# Nanobody substitutions at the surface of a HicB-like antitoxin

A glutamate on a strand of the target lies between a cluster of acidic side chains and a hydrophobic patch on a helix. The target is a HicB-like antitoxin domain-containing protein from the Terrabacteria group, and the binder is a nanobody. All structures and binding effects described here are computed, not measured.

Target sequence: MRRFAVVLTPDLQDGGYVVTVPSLPGCVTEGDTVEEALANAKDAIALYLQYLNDKGEVPPLDPQSIVATVEVD

Starting nanobody: QVQLQESGGGLVAAGGSLRLSCAASGNFFFLLRVGWYRQAPGKERELVASITASGSTDYADSVKGRFTISRDNAKNTVYLAMASLKPEDTAVYYCAAGRRASPSSRGSSERGYNYWGQGTQVTVSS

Structure prediction before any mutation:
Amino acid sequence: MRRFAVVLTPDLQDGGYVVTVPSLPGCVTEGDTVEEALANAKDAIALYLQYLNDKGEVPPLDPQSIVATVEVD
Amino acid sequence: QVQLQESGGGLVAAGGSLRLSCAASGNFFFLLRVGWYRQAPGKERELVASITASGSTDYADSVKGRFTISRDNAKNTVYLAMASLKPEDTAVYYCAAGRRASPSSRGSSERGYNYWGQGTQVTVSS
């Protein structure tokens, strides 16, 4: 079992959430609810990993990402 | 960013066949759901067919049994095979792609598609 951090950003124009995967550049999906967005993210990650495998590239396998916020003024 | 370009349109007699292609430039097309829309003069644009990233397809009732959507992720291309064409199929056909990998309640809505091609004309003569 592998884990990937995901970031859900509300889509203020169309509603729902856009999902990005920090460790997989370009892996983006969306969903109408958090539950749907997470399900779609699982599908997108699986397709992305298959794509990397088909190209002979080594994917990050458990980067243990940390999500944090910083303040800028 | 994904850019989409349609090709394969043209003039065809009723009963004939055409195959449209939607070629993508940019990365990660294989993650996108793709739909074909069409717009006849004076009418609103309508969804004709869609295919998810995993290959599941859906069709408008007006084209079921006559049109087939397919994808070739190695070529970053989606196809619309159109058979038994009718004059009412005359329209500009647009390829559109969306970030959802799976079907959703927005599957037929234009708001669910983030990227659009410039369109290709299909004209079916009677």

Numbering is sequential along each chain, not by an antibody scheme. The glutamate is target Glu30, which initially forms salt bridges with Arg99 and Arg100 of the binder's CDR3 loop. Binder Arg100 also reaches target Asp32 and Glu36, while binder Arg106 pairs with Asp32. From CDR1, Phe28, Phe30 and Leu31 cover the patch around target Ala44, Leu47, Tyr48 and Tyr51. Each round applies binder substitutions to the best design so far and is judged against it.

## 1. A101P, P103G and S104G

Together, the CDR3 substitutions A101P, P103G and S104G far outperform the starting design in silico and are carried forward. Binder Ala101 only grazes the target, whereas Pro101 rests against target Ala44 and Leu47. Neither glycine makes a substantial contact. Proline may supply a nonpolar surface while the glycines let the loop adjust, but their contributions cannot be separated.

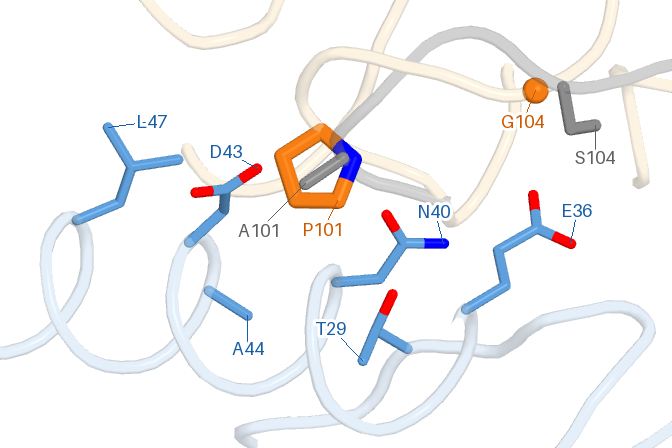
A101P and S104G near target Glu36, Ala44 and Leu47, with old side chains in gray, new ones in orange and target residues in blue. The close-ups each come from a single predicted structure, whose polar contacts are dashed; only those that persist from model to model count as bonds in the text.

## 2. R99N and S102N

R99N with S102N, both in CDR3, is inferior by the score and is discarded. Binder Asn99 keeps the backbone hydrogen bond to target Thr29 but, being neutral, cannot form a salt bridge with Glu30. Binder Asn102 gains a hydrogen bond to target Asp43, which may be too little compensation.

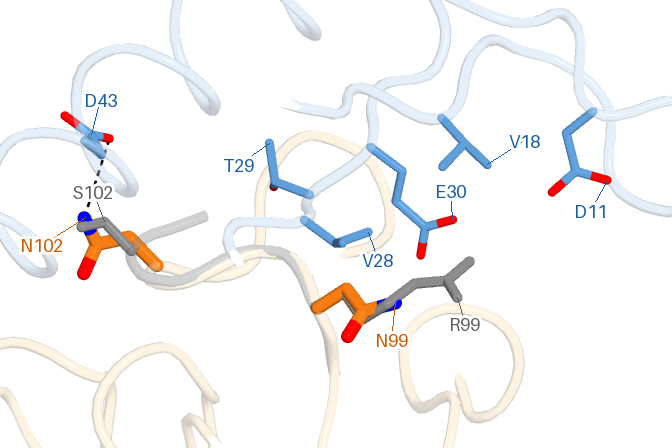
R99N and S102N with target Thr29, Glu30 and Asp43.

## 3. R100Y and P101V

Combining R100Y and P101V is expected to hurt binding severely, so neither is kept. Binder Tyr100 gives up the arginine's salt bridges and lies against target Thr29, Asn40 and Asp43. Binder Val101 leaves target Ala44 and Leu47 for Glu30, while binder Arg111 newly meets target Asp14. These shifts suggest that CDR3 settles into a less suitable position.

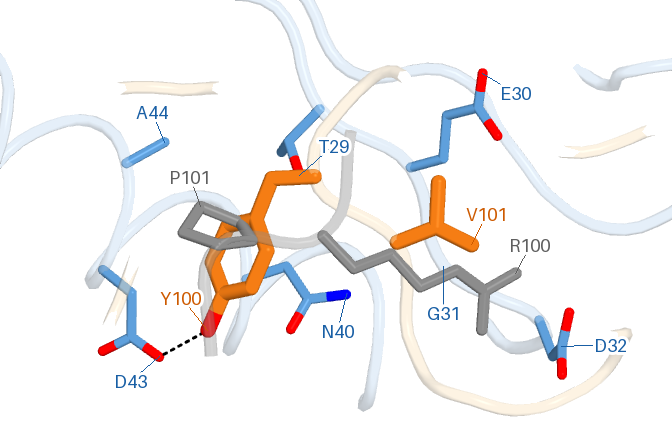
R100Y and P101V with target Thr29, Glu30, Asn40, Asp43 and Ala44.

## 4. L31V

On its own, L31V in CDR1 underperforms in silico and is dropped. Binder Leu31 nestles among target Cys27, Ala44, Leu47 and Tyr48, but valine only skims this patch. Although binder Arg99 gains contact with target Thr29, the shorter side chain probably leaves hydrophobic space unfilled.

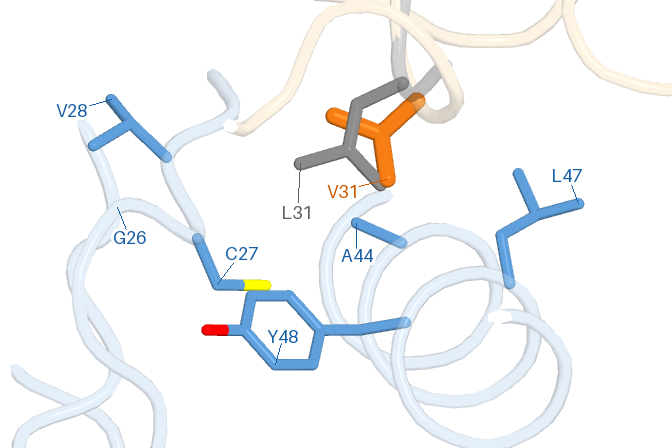
L31V with target Cys27, Ala44, Leu47 and Tyr48.

## 5. G104I

G104I is expected to hurt binding, and glycine stays. The faint contact of binder Gly104 with target Glu36 disappears, as does that of binder Leu31 with target Cys27. These small changes explain little; a branched side chain may restrict the shape of CDR3.

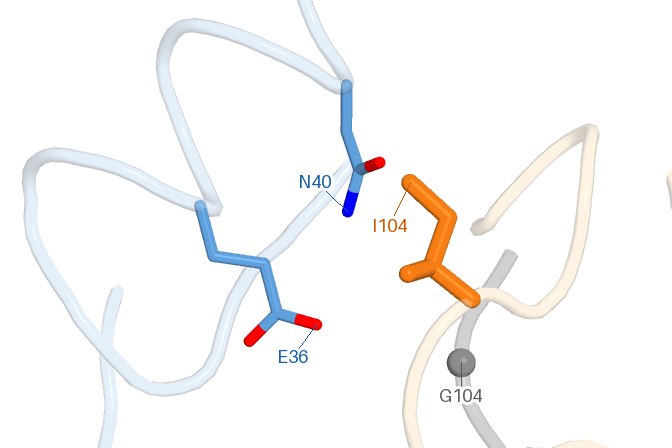
G104I with target Glu36 and Asn40.

## 6. F30Y and L31F

The CDR1 pair F30Y and L31F proves inferior by the score and is set aside. Binder Tyr30 retains target Tyr51 and hydrogen-bonds to Asp54, but loses Leu47 and Tyr48. Binder Phe31 keeps target Cys27, Leu47 and Tyr48 while losing Ala44. The new polar bond apparently does not repay the poorer hydrophobic fit.

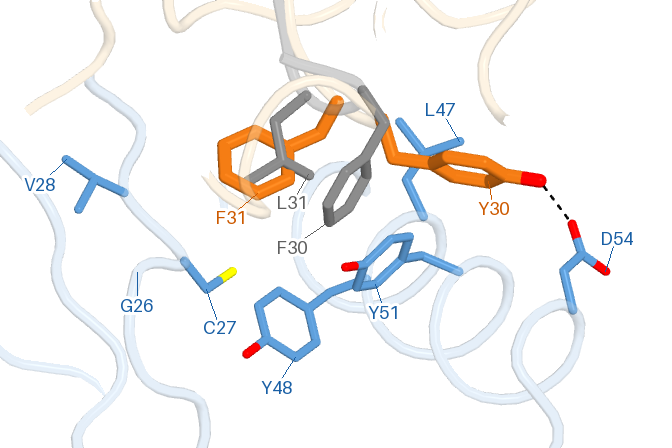
F30Y and L31F with target Cys27, Leu47, Tyr48, Tyr51 and Asp54.

## 7. R100T

R100T leaves predicted binding about the same and is not adopted. Binder Thr100 touches target Glu30 and Asn40 without any of the arginine's salt bridges, and binder Leu31 loses target Cys27. Meanwhile, binder Arg106 gains a salt bridge to target Glu30 and a hydrogen bond to the Gly15 backbone. One arginine thus seems able to compensate for the other.

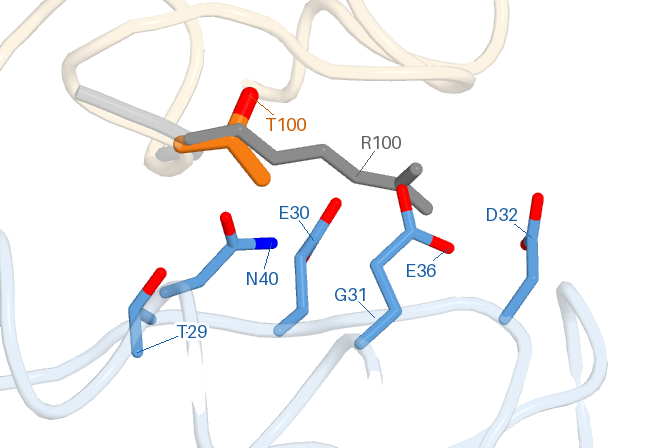
R100T with target Glu30, Asp32, Glu36 and Asn40.

## 8. F28D, F30V and R100N

With F28D, F30V and R100N, the design underperforms greatly in silico and is rejected. No reliable binding arrangement emerges, so only the old contacts are informative. Binder Phe28 covers target Pro25, Gly26 and Tyr48, and binder Phe30 covers Leu47, Tyr48 and Tyr51. Removing both rings along with the charge of binder Arg100 plausibly weakens both halves of the interface.

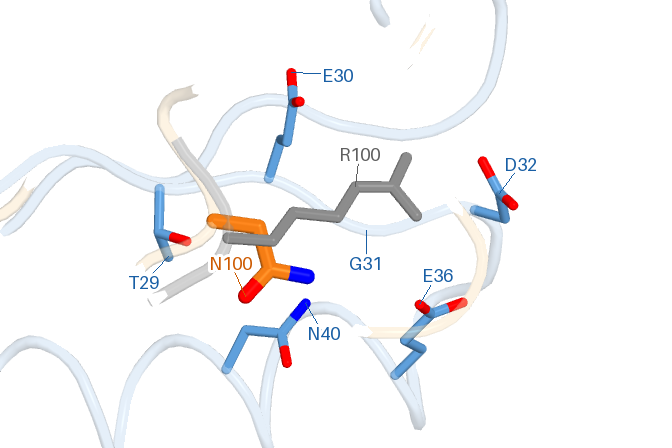
R100N with target Glu30, Asp32 and Glu36.

## 9. V34M, S54T and Y113W

V34M in CDR1, S54T in CDR2 and Y113W in CDR3 together are about level by the score and are not retained. Binder positions 34 and 113 lack persistent target contacts before and after. Binder Thr54 just brushes target Leu47, and binder Leu31 loses target Cys27, with little net effect.

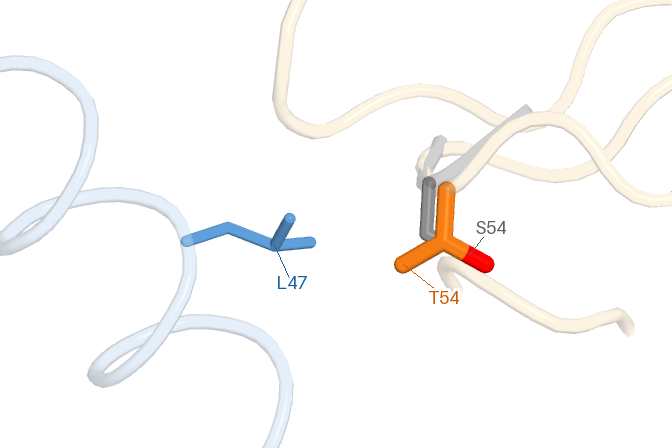
S54T with target Leu47.

## 10. F30H, R99H and N114K

F30H, R99H and N114K yield a design far inferior by the score, which is abandoned. Its placement on the target is uncertain. Histidine is more polar than binder Phe30 and, being mostly neutral, is a poor replacement for Arg99 opposite target Glu30. Lysine also displaces the CDR3 asparagine that hydrogen-bonds to that glutamate. Any of these could contribute.

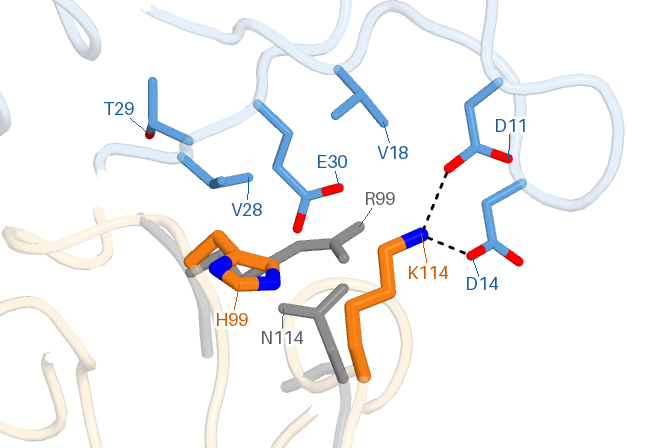
R99H and N114K with target Asp14, Thr29 and Glu30.

## 11. V34M and S102Y

Pairing V34M with S102Y outperforms the best design so far in silico, and both are carried forward. Binder Tyr102 lies against target Asp43, which serine scarcely reaches. Binder Met34 still makes no lasting target contact, and binder Leu31 loses target Cys27. The ring's broader surface is a plausible source of the gain, although it is not tested alone.

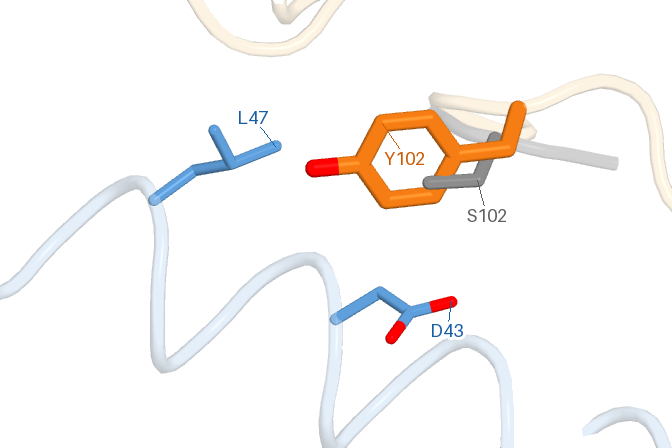
S102Y with target Asp43 and Leu47.

## 12. R100K and R106T

R100K plus R106T is expected to hurt binding greatly, and both arginines stay. Binder Lys100 keeps salt bridges to target Asp32 and Glu36 but not Glu30, against which binder Arg99 now also rests. Binder Thr106 loses the arginine's links to target Asp32 and the Asp14 backbone. Unlike in round 7, no Arg106 remains to compensate, which may explain the difference.

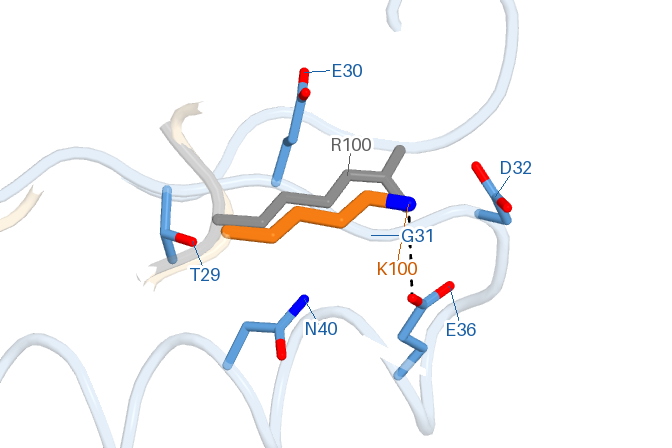
R100K with target Glu30, Asp32 and Glu36.

## 13. Y113W

Tested alone, Y113W performs much like the best design so far in silico and is not kept. Neither aromatic side chain engages the target consistently, so enlarging this CDR3 residue appears to add nothing to the interface.

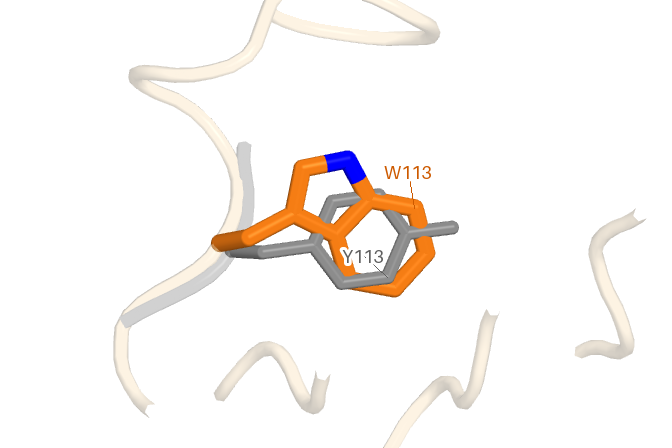
Y113W, with no target residue close enough to be drawn.

## 14. R100Y, P101I and R106A

The combination of R100Y, P101I and R106A underperforms by a wide margin in silico and is discarded. The complex cannot be modelled with confidence. The binder loses the arginines facing target Asp32 as well as the proline against Ala44 and Leu47, so both charge pairing and loop shape may suffer.

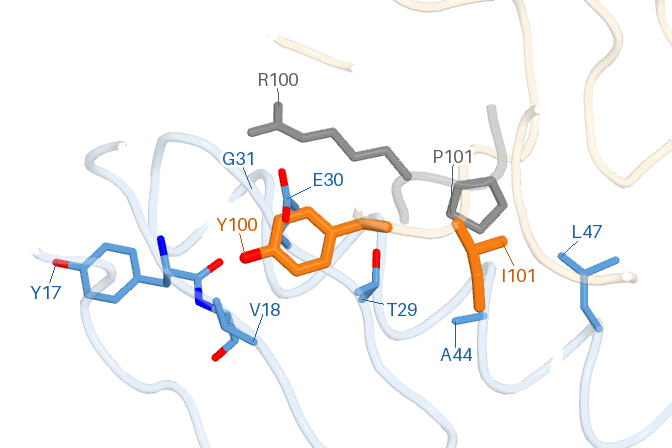
R100Y and P101I laid onto the earlier design's pose, with target Glu30, Ala44 and Leu47.

## 15. P101V and S105K

P101V together with S105K is far inferior by the score and is dropped. Binder Val101 preserves contact with target Ala44 and Leu47, though binder Phe30 loses Leu47. Binder Ser105 hydrogen-bonds to target Asp32 and Glu36, also using its backbone for the latter, whereas lysine hardly meets either. A close hydrogen-bonding fit may matter more here than added positive charge, but the lost rigidity of proline could also contribute.

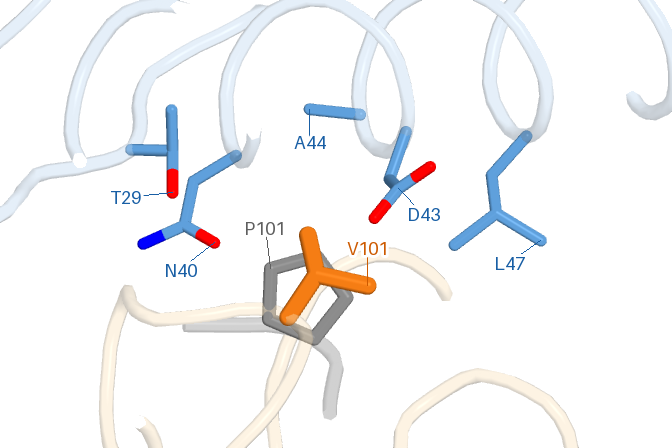
P101V with target Asp43, Ala44 and Leu47.

## 16. G107Y

G107Y, in CDR3, is superior by the score and joins the best design so far. Neither glycine nor tyrosine maintains contact with the target, so the contacts do not explain the gain. Replacing a flexible glycine might steady the loop beside binder Arg106, but this is conjecture.

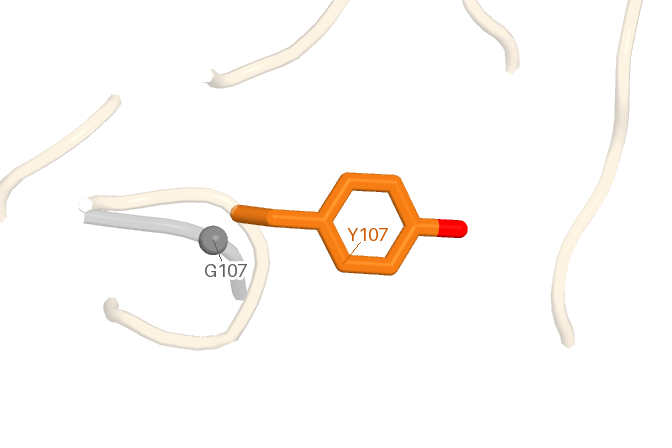
G107Y, with no target residue close enough to be drawn.

## 17. F28W, S105G and N114Q

F28W, S105G and N114Q are jointly expected to hurt binding substantially and are rejected. Binder Trp28 keeps target Pro25, Gly26 and Tyr48, and binder Gln114 still hydrogen-bonds to target Glu30. Binder Gly105, however, loses the hydrogen bonds to target Asp32 and Glu36. Binder Arg99 trades its salt bridge for simple contact with target Thr29 and Glu30, and binder Tyr102 gains target Leu47. The lost polar interactions are the likeliest cause.

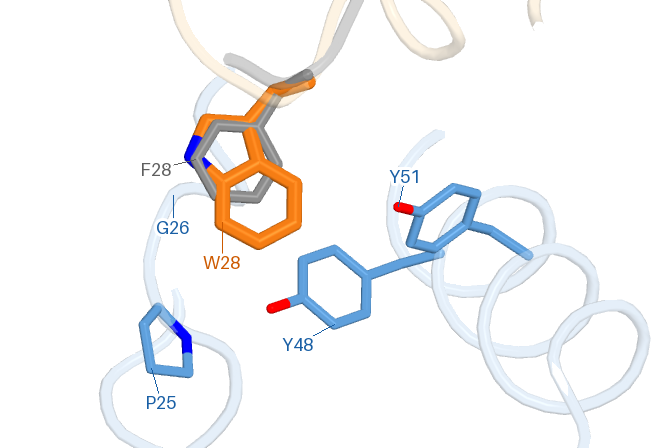
F28W with target Pro25, Gly26 and Tyr48.

## 18. L31I, A53V and R99K

A design carrying L31I, A53V and R99K underperforms sharply in silico and is not kept. It has no dependable modelled position on the target. Branching at binder position 31 may fit target Ala44 and Leu47 poorly, as with valine earlier, and lysine may not reproduce the geometry of Arg99 at target Glu30. The effect of enlarging CDR2 Ala53, at the fringe of target Leu47, is unresolved.

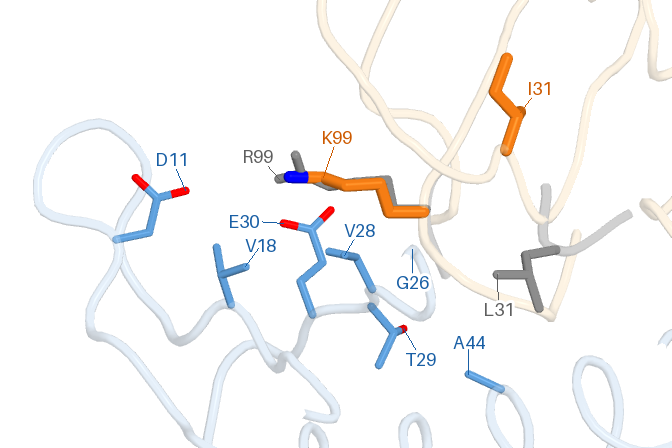
R99K and L31I with target Thr29, Glu30 and Ala44.

## The resulting design

The best design overall comes from round 16 and carries V34M, A101P, S102Y, P103G, S104G and G107Y. It far outperforms the starting nanobody in silico, and its interface is predicted with confidence.

Final nanobody: QVQLQESGGGLVAAGGSLRLSCAASGNFFFLLRMGWYRQAPGKERELVASITASGSTDYADSVKGRFTISRDNAKNTVYLAMASLKPEDTAVYYCAAGRRPYGGSRYSSERGYNYWGQGTQVTVSS

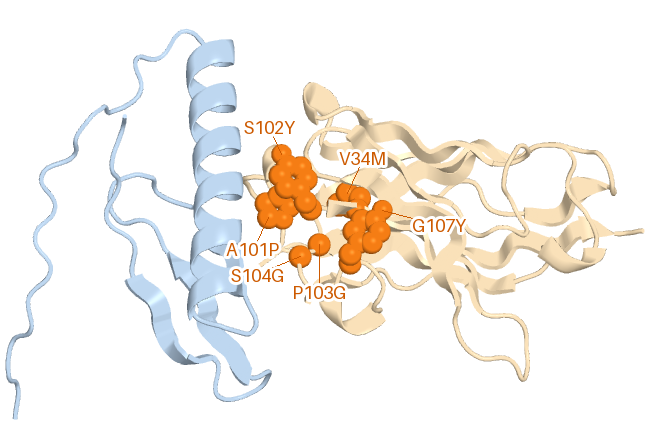
The final complex, with the target in pale blue, the binder in pale orange and side chains that differ from the start as orange spheres.

## What this target wants from a binder

Over the hydrophobic patch, from target Pro25 and Gly26 to Ala44, Leu47, Tyr48 and Tyr51, the predictions favor closely fitting nonpolar side chains: binder Phe28, Phe30, Leu31 and Pro101. Binder Tyr102 extends this coverage to target Asp43. The evidence is most direct for Leu31, where shortening alone is expected to hurt.

At target Glu30, Asp32 and Glu36, the predictions favor well-placed charges and hydrogen-bond donors: binder Arg99, Arg100, Arg106, Ser105 and Asn114. Position 100 tolerates threonine when Arg106 is present. Within CDR3, Gly104 is preferred to isoleucine and Tyr107 to glycine, although neither forms a firm contact.

The predictions argue against stripping aromatic rings from CDR1, replacing Arg99, Pro101 or Ser105, and removing Arg100 and Arg106 together. Lysine is not a safe stand-in for arginine in the combinations tried. Most of these cautions rest on grouped substitutions, so they describe the chemistry to preserve more securely than the value of any single residue.